The starting design is an 82-residue minibinder of three helices, set against an HPt domain-containing protein from Erythrobacteraceae.

Target: MKGRPPVDDPIEEETDPELRALFEQRRQASLDAVDAALASHSIDAEQKQEIAELLHQVTGVAAYFGEADLGERCRVDERRLLQSADQQETRQLLEMLRPRLAGCETPPS

Starting binder: STPLERKIRREVRALRQMLDVLQRVADERNPFFAEAFYLRIKERIAELKRDMAEAGQSPDEADELERRADRIYSDHLRVMAQ

Folding the sequences together gives this model.
């Protein structure tokens, strides 16, 4: 084969499509929970616990799917989220996390 | 080495990586991924044993991988039942 992939070629072959689907499902659930919390007037402990649990699920497998940076961010943010009591700090954390869950290269600023 | 022998070596390496993931998700008590990874690992080990037999190789390394998978998942189920 030549040495250079075409412009629109998949970056890698999918060998475990059911596992990837589960990862994407958990990633999307995390994003949905973050969006719901950011839309709330006040982010309560139940929402923080729910998000932390979802990030926990993503953290352990993200590197296997080529998302090692996302996995590291989720691991750090899970802990910070559970430690945060300040609404402003919590919102800033979730705003910074959101684009990484969504797959954006540049977080909104 | 033959193409089949290279495939076997790559699959063993891939399975060891998957077992490291299974161990991690089990340690983290992740029910959504522990079963999914375990079942996929078992499927790929079965295929690996078939390839090893075709290549005239002993299944010993595949049996070791399978024992590790079964131990991790059995321990996971015990912990999650608490």
């Amino acid at each position: 084969m030549k040495g250079r992939p075409p412009v629109d070629d998949p970056i890698e072959e999918e060998t475990d499509p059911e596992l990837r689907a589960l990862f994407e499902q958990r990633r999307q659930a995390s994003l949905d929970a973050v969006d719901a919390a950011l839309a709330s007037h006040s982010i309560d402990a139940e929402q923080k616990q729910e998000i932390a649990e979802l990030l926990h699920q993503v953290t352990g497998v993200a590197a296997y799917f080529g998302e090692a940076d996302l996995g590291e961010r989720c691991r750090v943010d899970e802990r910070r989220l559970l430690q945060s009591a300040d609404q402003q700090e919590t919102r800033q954390l979730l705003e910074m996390l959101r684009p990484r869950l969504a797959g954006c290269e540049t977080p909104p600023s | 080495s033959t193409p089949l022998e290279r495939k076997i070596r790559r699959e063993v390496r891939a399975l060891r990586q998957m077992l490291d993931v299974l161990q991690r998700v089990a340690d983290e008590r992740n029910p959504f991924f522990a079963e999914a990874f375990y079942l996929r690992i078992k499927e790929r080990i079965a295929e690996l044993k078939r390839d090893m037999a075709e290549a005239g190789q002993s299944p010993d390394e595949a049996d070791e991988l399978e024992r590790r998978a079964d131990r991790i998942y059995s321990d996971h189920l015990r912990v999650m039942a608490q």

Every structure and effect described here is computed; none is measured.

The binder presents its first two helices to the target. On helix 1, M18 and V21 rest on target Y64, R24 and V25 lie over target G60, and E28 makes a backbone hydrogen bond with target H56. N30, in the following loop, hydrogen-bonds to the backbone of target Q57. Helix 2 lays F32, F33 and F37 on a largely hydrophobic surface, while its R40 and R44 form salt bridges with D16 in a target loop.

## Variant 1: F37H/R40Q/R44K

Binder F37 sits against target L19, V61, Y64 and F65. R40 touches target L19 and the T15 backbone and, like R44, pairs with target D16. The predicted binding call for F37H/R40Q/R44K is a large loss, with no reliable pose. A more polar ring and a missing positive charge could both matter, but their effects cannot be separated.

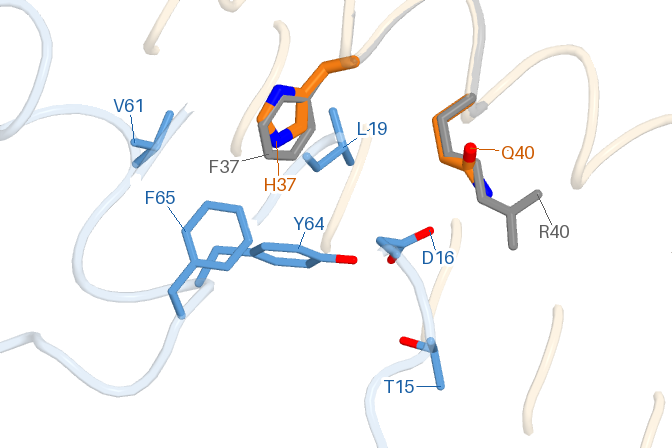
F37H and R40Q overlaid on the earlier pose near target D16, L19 and Y64, with old side chains gray, new ones orange and target residues blue. The close-ups each come from a single predicted structure, whose polar contacts are dashed; the text goes by what most predictions agree on, which may be fewer bonds.

## Variant 2: V21A/E28Q/F37Y

These edits shrink binder V21 on target Y64, neutralize E28 beside target H56 and add a hydroxyl to F37 in its hydrophobic patch. The prediction flags a possible affinity loss, and the start remains the current lead. A21 and Q28 keep their partners, and Q28 adds a hydrogen bond to the target G60 backbone, but Y37 no longer reaches target F65. The hydroxyl may suit that patch poorly, though it is not tested alone.

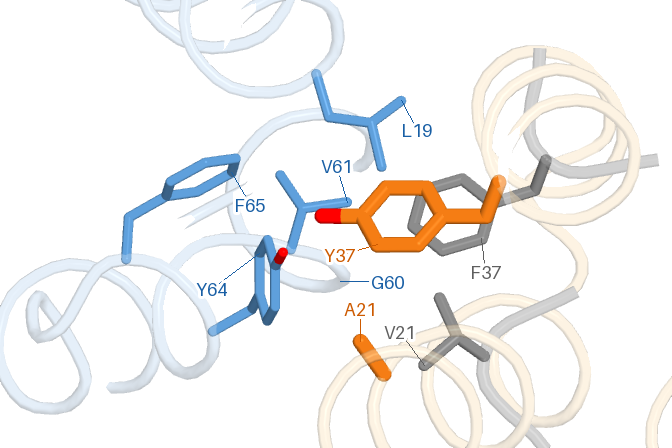
F37Y and V21A beside target L19, V61, Y64 and F65.

## Variant 3: E61T

Binder E61, on helix 3, has no lasting contact with the target. With E61T, the binder is predicted to be on par with the current lead, and the edit is not kept. Threonine also stays clear of the interface. Binder V25 slips off target G60 at no apparent cost.

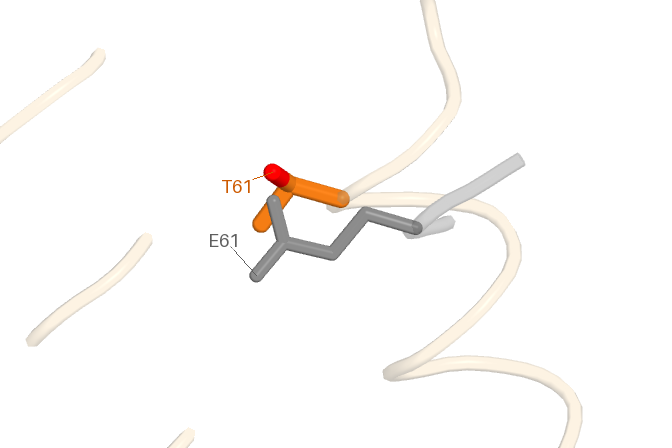
E61T, with no target residue close enough to draw.

## Variant 4: E28S

Binder E28, at the end of helix 1, makes the backbone hydrogen bond with target H56. Against the current lead, E28S is predicted to bind more strongly, and it takes over. The bond survives, suggesting that it does not need a long acidic side chain. Binder R24 and V25 both leave target G60, and nothing in the contacts explains the gain.

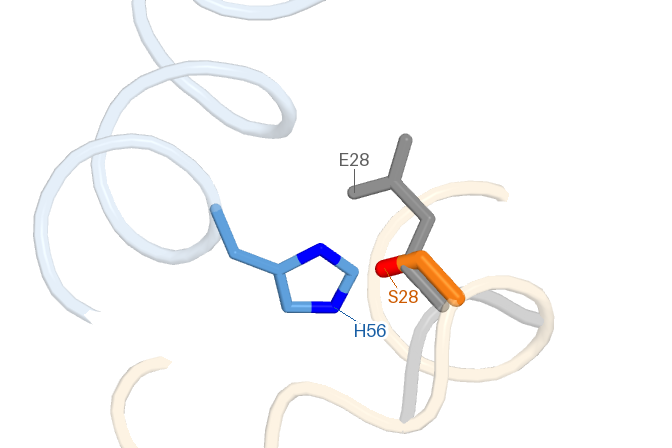
E28S beside target H56, with the old binder overlaid on the new pose.

## Variant 5: F33R

Binder F33 lies among target L22, F23, R26, Q57 and V61. The computed call for F33R is a large loss of binding, and the binder finds no convincing placement. Arginine would bring a charge into a mostly nonpolar site, close to the like charge of target R26, which probably accounts for it.

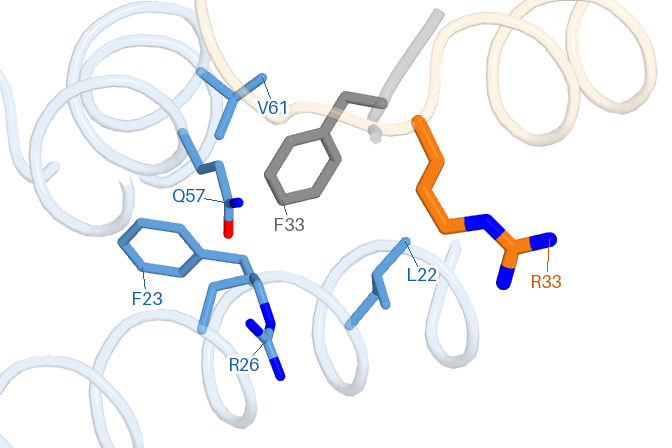
F33R overlaid on the earlier pose among target L22, F23, R26, Q57 and V61.

## Variant 6: P31A

Binder P31 begins helix 2 and makes no steady contact with the target. P31A is flagged as a possible gain in predicted affinity and joins E28S in the current lead. Alanine makes no contact either, but binder V25 returns to target G60. Freeing the backbone from the proline ring may help the neighboring residues settle, so any benefit is probably indirect.

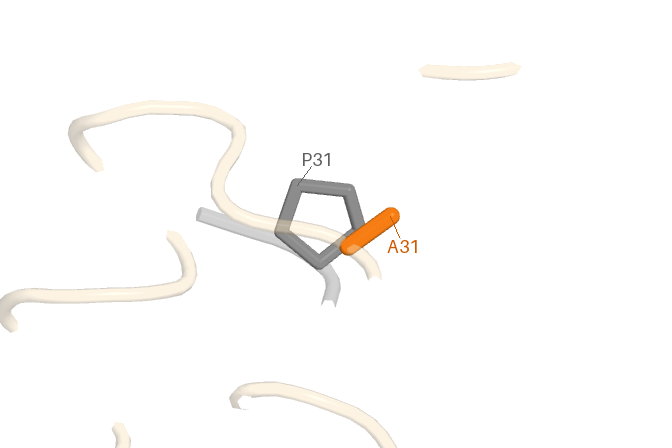
P31A, with no target residue within drawing distance.

## Variant 7: F37L

This edit swaps the ring of binder F37, which spans target L19, V61, Y64 and F65, for a smaller aliphatic group. F37L is expected to make a far poorer binder than the current lead. Leucine only grazes target L19. Hydrophobicity alone seems insufficient here, and the site appears to need the reach and flat face of the ring.

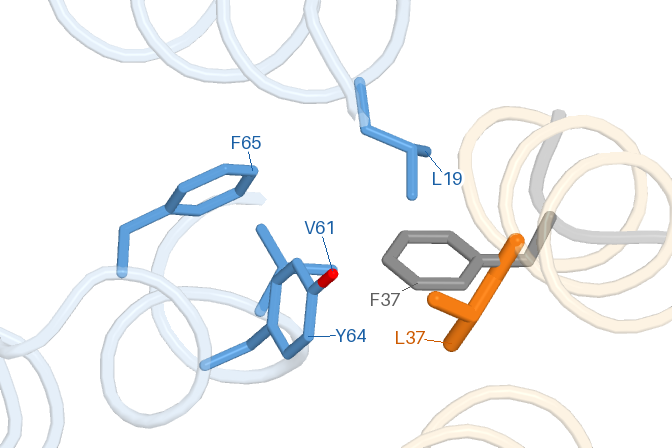
F37L facing target L19, V61, Y64 and F65.

## Variant 8: F37E

The same binder phenylalanine, with the same four hydrophobic partners, now becomes an acid. Relative to the current lead, predicted binding for F37E is far weaker, and no dependable pose emerges. Glutamate presumably gives up the ring's packing, as leucine does, and adds the cost of burying a charge.

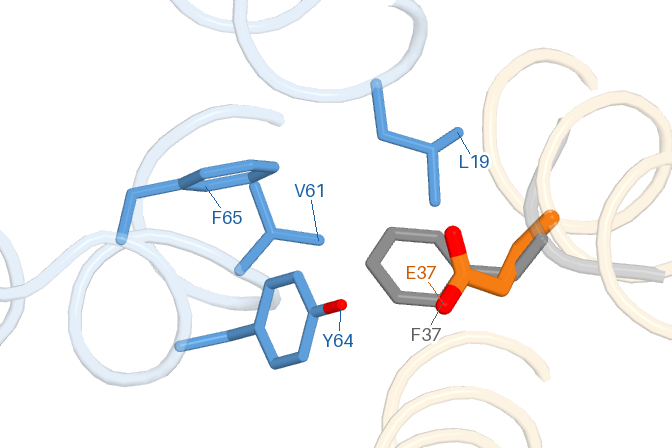
F37E overlaid on the earlier pose beside target L19, V61, Y64 and F65.

## Variant 9: V79E

Binder V79 sits near the end of helix 3, without a regular partner on the target. The predicted call for V79E is essentially no change in binding, so valine stays. The glutamate also makes no contact, which probably explains why a charge is tolerated here.

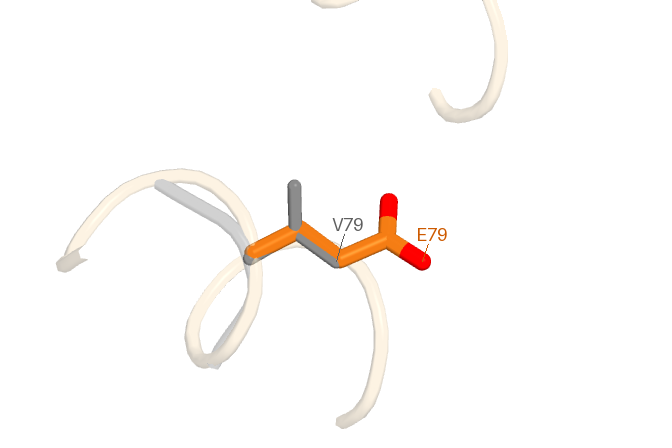
V79E, with the old binder overlaid on the new pose and no target residue nearby.

## Variant 10: F32H/F33H/R44G

In the current lead, binder F32 leans on target L22 and R26, F33 occupies its site by target F23 and V61, and R44 pairs with target D16. The flag on F32H/F33H/R44G is a large predicted affinity loss, with no trustworthy pose. Histidines are smaller and more polar than the rings they replace, and glycine removes a salt bridge and may loosen the helix. Any of these could contribute.

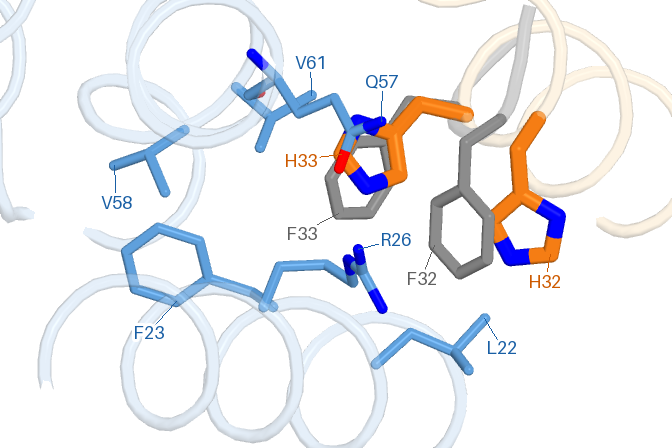
F32H and F33H overlaid on the earlier pose near target L22, F23, R26 and V61.

## Variant 11: V21W

Binder V21 makes a small hydrophobic contact with target Y64. V21W is predicted to bind about as well as the current lead and is not carried forward. Tryptophan keeps target Y64 and reaches A63, while binder V25 loses target G60. There seems to be room for the indole but no net reward.

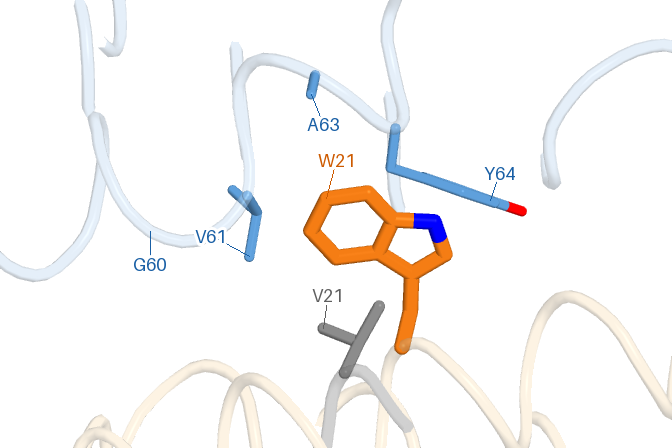
V21W beside target G60, A63 and Y64.

## Variant 12: R44H

Binder R44 supplies one of the two salt bridges to target D16. R44H and the current lead come out roughly equivalent in modelled binding, and arginine stays. Histidine hydrogen-bonds to the same aspartate, so a polar partner may be enough at this position while binder R40 is present.

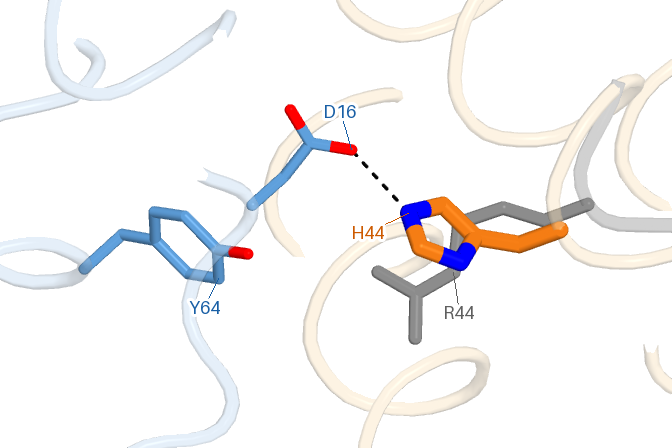
R44H with target D16 and Y64.

## Variant 13: F33Y/E43Q/R44K

Binder F33 is in its site around target F23, E43 sits near the like charge of target E18, and R44 pairs with target D16. The binding call for F33Y/E43Q/R44K is a large predicted loss. Y33 retains every partner, Q43 makes no steady contact, and K44 only brushes target T15 and D16. A hydroxyl that is hard to bury or the lost salt bridge may outweigh any relief of repulsion, but neither is isolated.

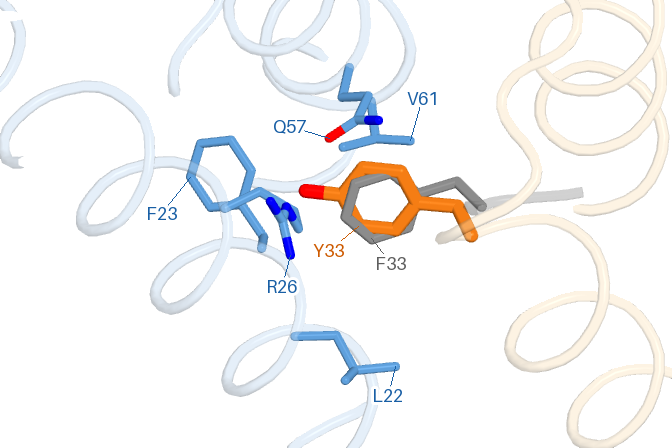
F33Y among target L22, F23, R26, Q57 and V61.

## Variant 14: M18F

Binder M18 rests its flexible side chain on target Y64. M18F is flagged for a large drop in predicted affinity. Phenylalanine still meets Y64, and binder V25 loses target G60, but that contact also lapses in harmless variants. The contacts leave the drop unexplained; perhaps a rigid ring cannot adapt as methionine does.

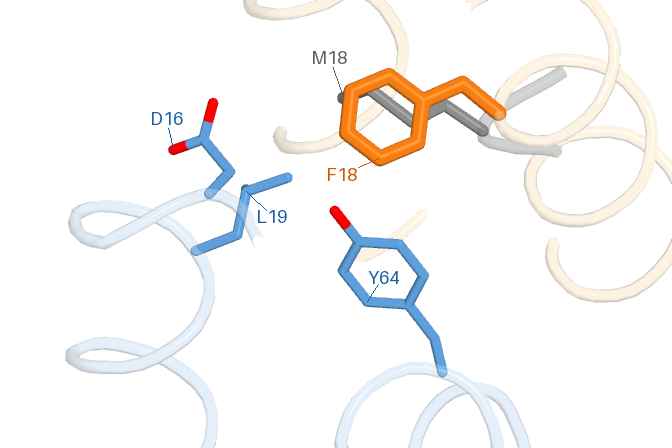
M18F near target D16, L19 and Y64.

## Variant 15: F33W/F37I/R40F

Binder F33 and F37 cover the hydrophobic surface on either side of target V61, and R40 in the current lead pairs with both target D16 and E18. With F33W/F37I/R40F, the binder is expected to be far poorer than the current lead. W33 gains a hydrogen bond to the target Q57 backbone, but binder N30 loses its own. I37 scarcely reaches target V61, and F40 packs without forming salt bridges. The thin contact at 37 recalls F37L, though all three edits may share the cost.

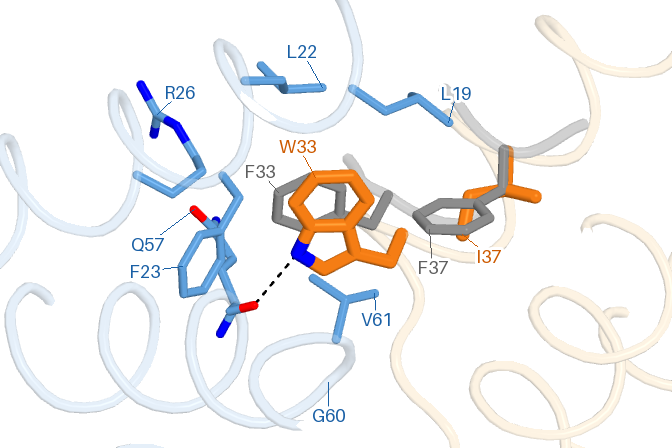
F33W and F37I against target L19, L22, F23, Q57 and V61.

## Variant 16: V21F

This edit puts another aromatic in place of binder V21 on target Y64. Compared with the current lead, V21F is predicted to bind far more weakly. Phenylalanine touches target A63 and Y64 and binder V25 leaves target G60, just as with tryptophan; binder R40 also stops packing against target D16. Bulk alone cannot be the reason, since the larger ring is tolerated, and the contacts give no clear answer.

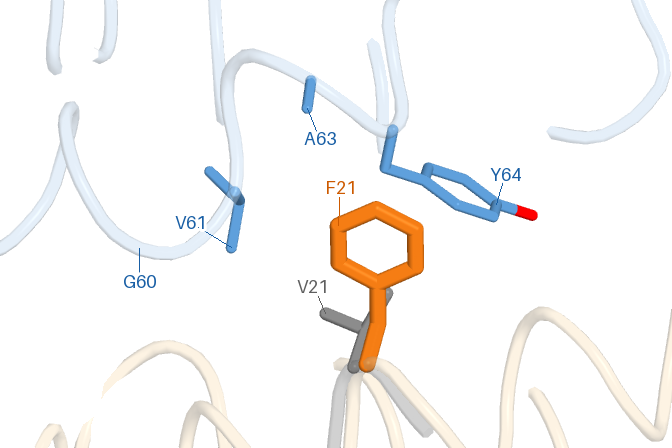
V21F beside target G60, A63 and Y64.

## Variant 17: V25H/R40K/R44K

Binder V25 lies over target G60, R40 bridges target D16 and E18, and R44 pairs with D16. The computed call for V25H/R40K/R44K is a large loss of binding. H25 touches target G60 and V61, K44 holds its salt bridge, and K40 keeps only the one to E18. Lysine may span two acids less well than arginine, or histidine may crowd the target helix; this variant cannot tell them apart.

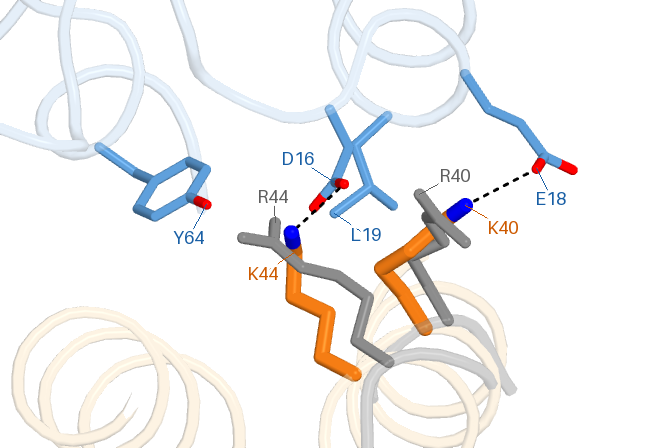
R40K and R44K near target D16, E18 and L19.

## Variant 18: R13K/S28E/L65Q

Binder R13 on helix 1 and L65 on helix 3 make no lasting target contact, while S28 holds the backbone bond with target H56. The prediction flags R13K/S28E/L65Q as a possible affinity gain, and it becomes the current lead. The restored E28 keeps that bond, and K13 and Q65 stay off the target. The contacts do not explain the gain, and since serine won earlier, neither residue at 28 is clearly preferable.

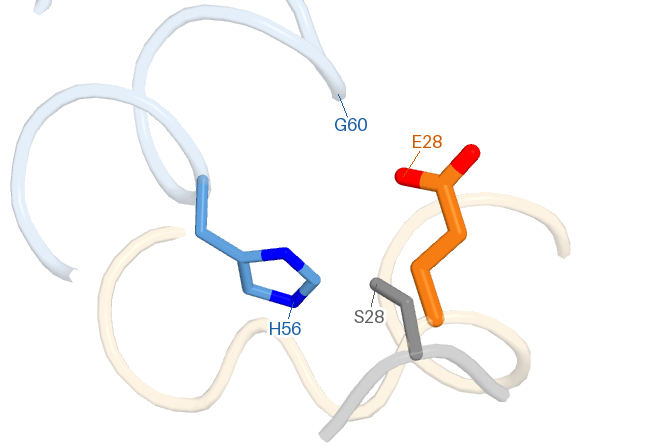
S28E beside target H56 and G60.

## The final design

The best design overall carries R13K/P31A/L65Q, with position 28 back to glutamate. It is predicted to bind far better than the start, with a confidently modelled interface, although none of the three changed residues steadily touches the target.

Final binder: STPLERKIRREVKALRQMLDVLQRVADERNAFFAEAFYLRIKERIAELKRDMAEAGQSPDEADEQERRADRIYSDHLRVMAQ

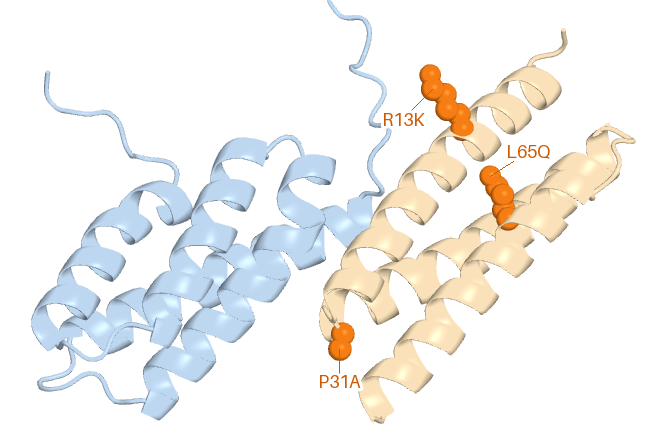
The final complex, with the target pale blue, the binder pale orange and side chains that differ from the start as orange spheres.

The predictions favor phenylalanine at binder positions 33 and 37, the first among target L22, F23, R26, Q57 and V61, the second on target L19, V61 and Y64. A charge at either, or leucine at 37, is very costly on its own. Binder F32 and the N30 hydrogen bond to target Q57 flank this core, though neither is tested alone.

At the acidic edge, they favor keeping binder R40 against target D16 and E18, with the caveat that it changes only alongside other edits. Binder position 44 accepts arginine or histidine as a partner for target D16. Against target Y64, they favor binder M18 and either valine or tryptophan at 21, with phenylalanine to be avoided at both. Binder position 28 keeps its backbone bond with serine, glutamine or glutamate. Beyond that, the predictions favor leaving the aromatic core intact and tuning residues around it, as with alanine at binder position 31.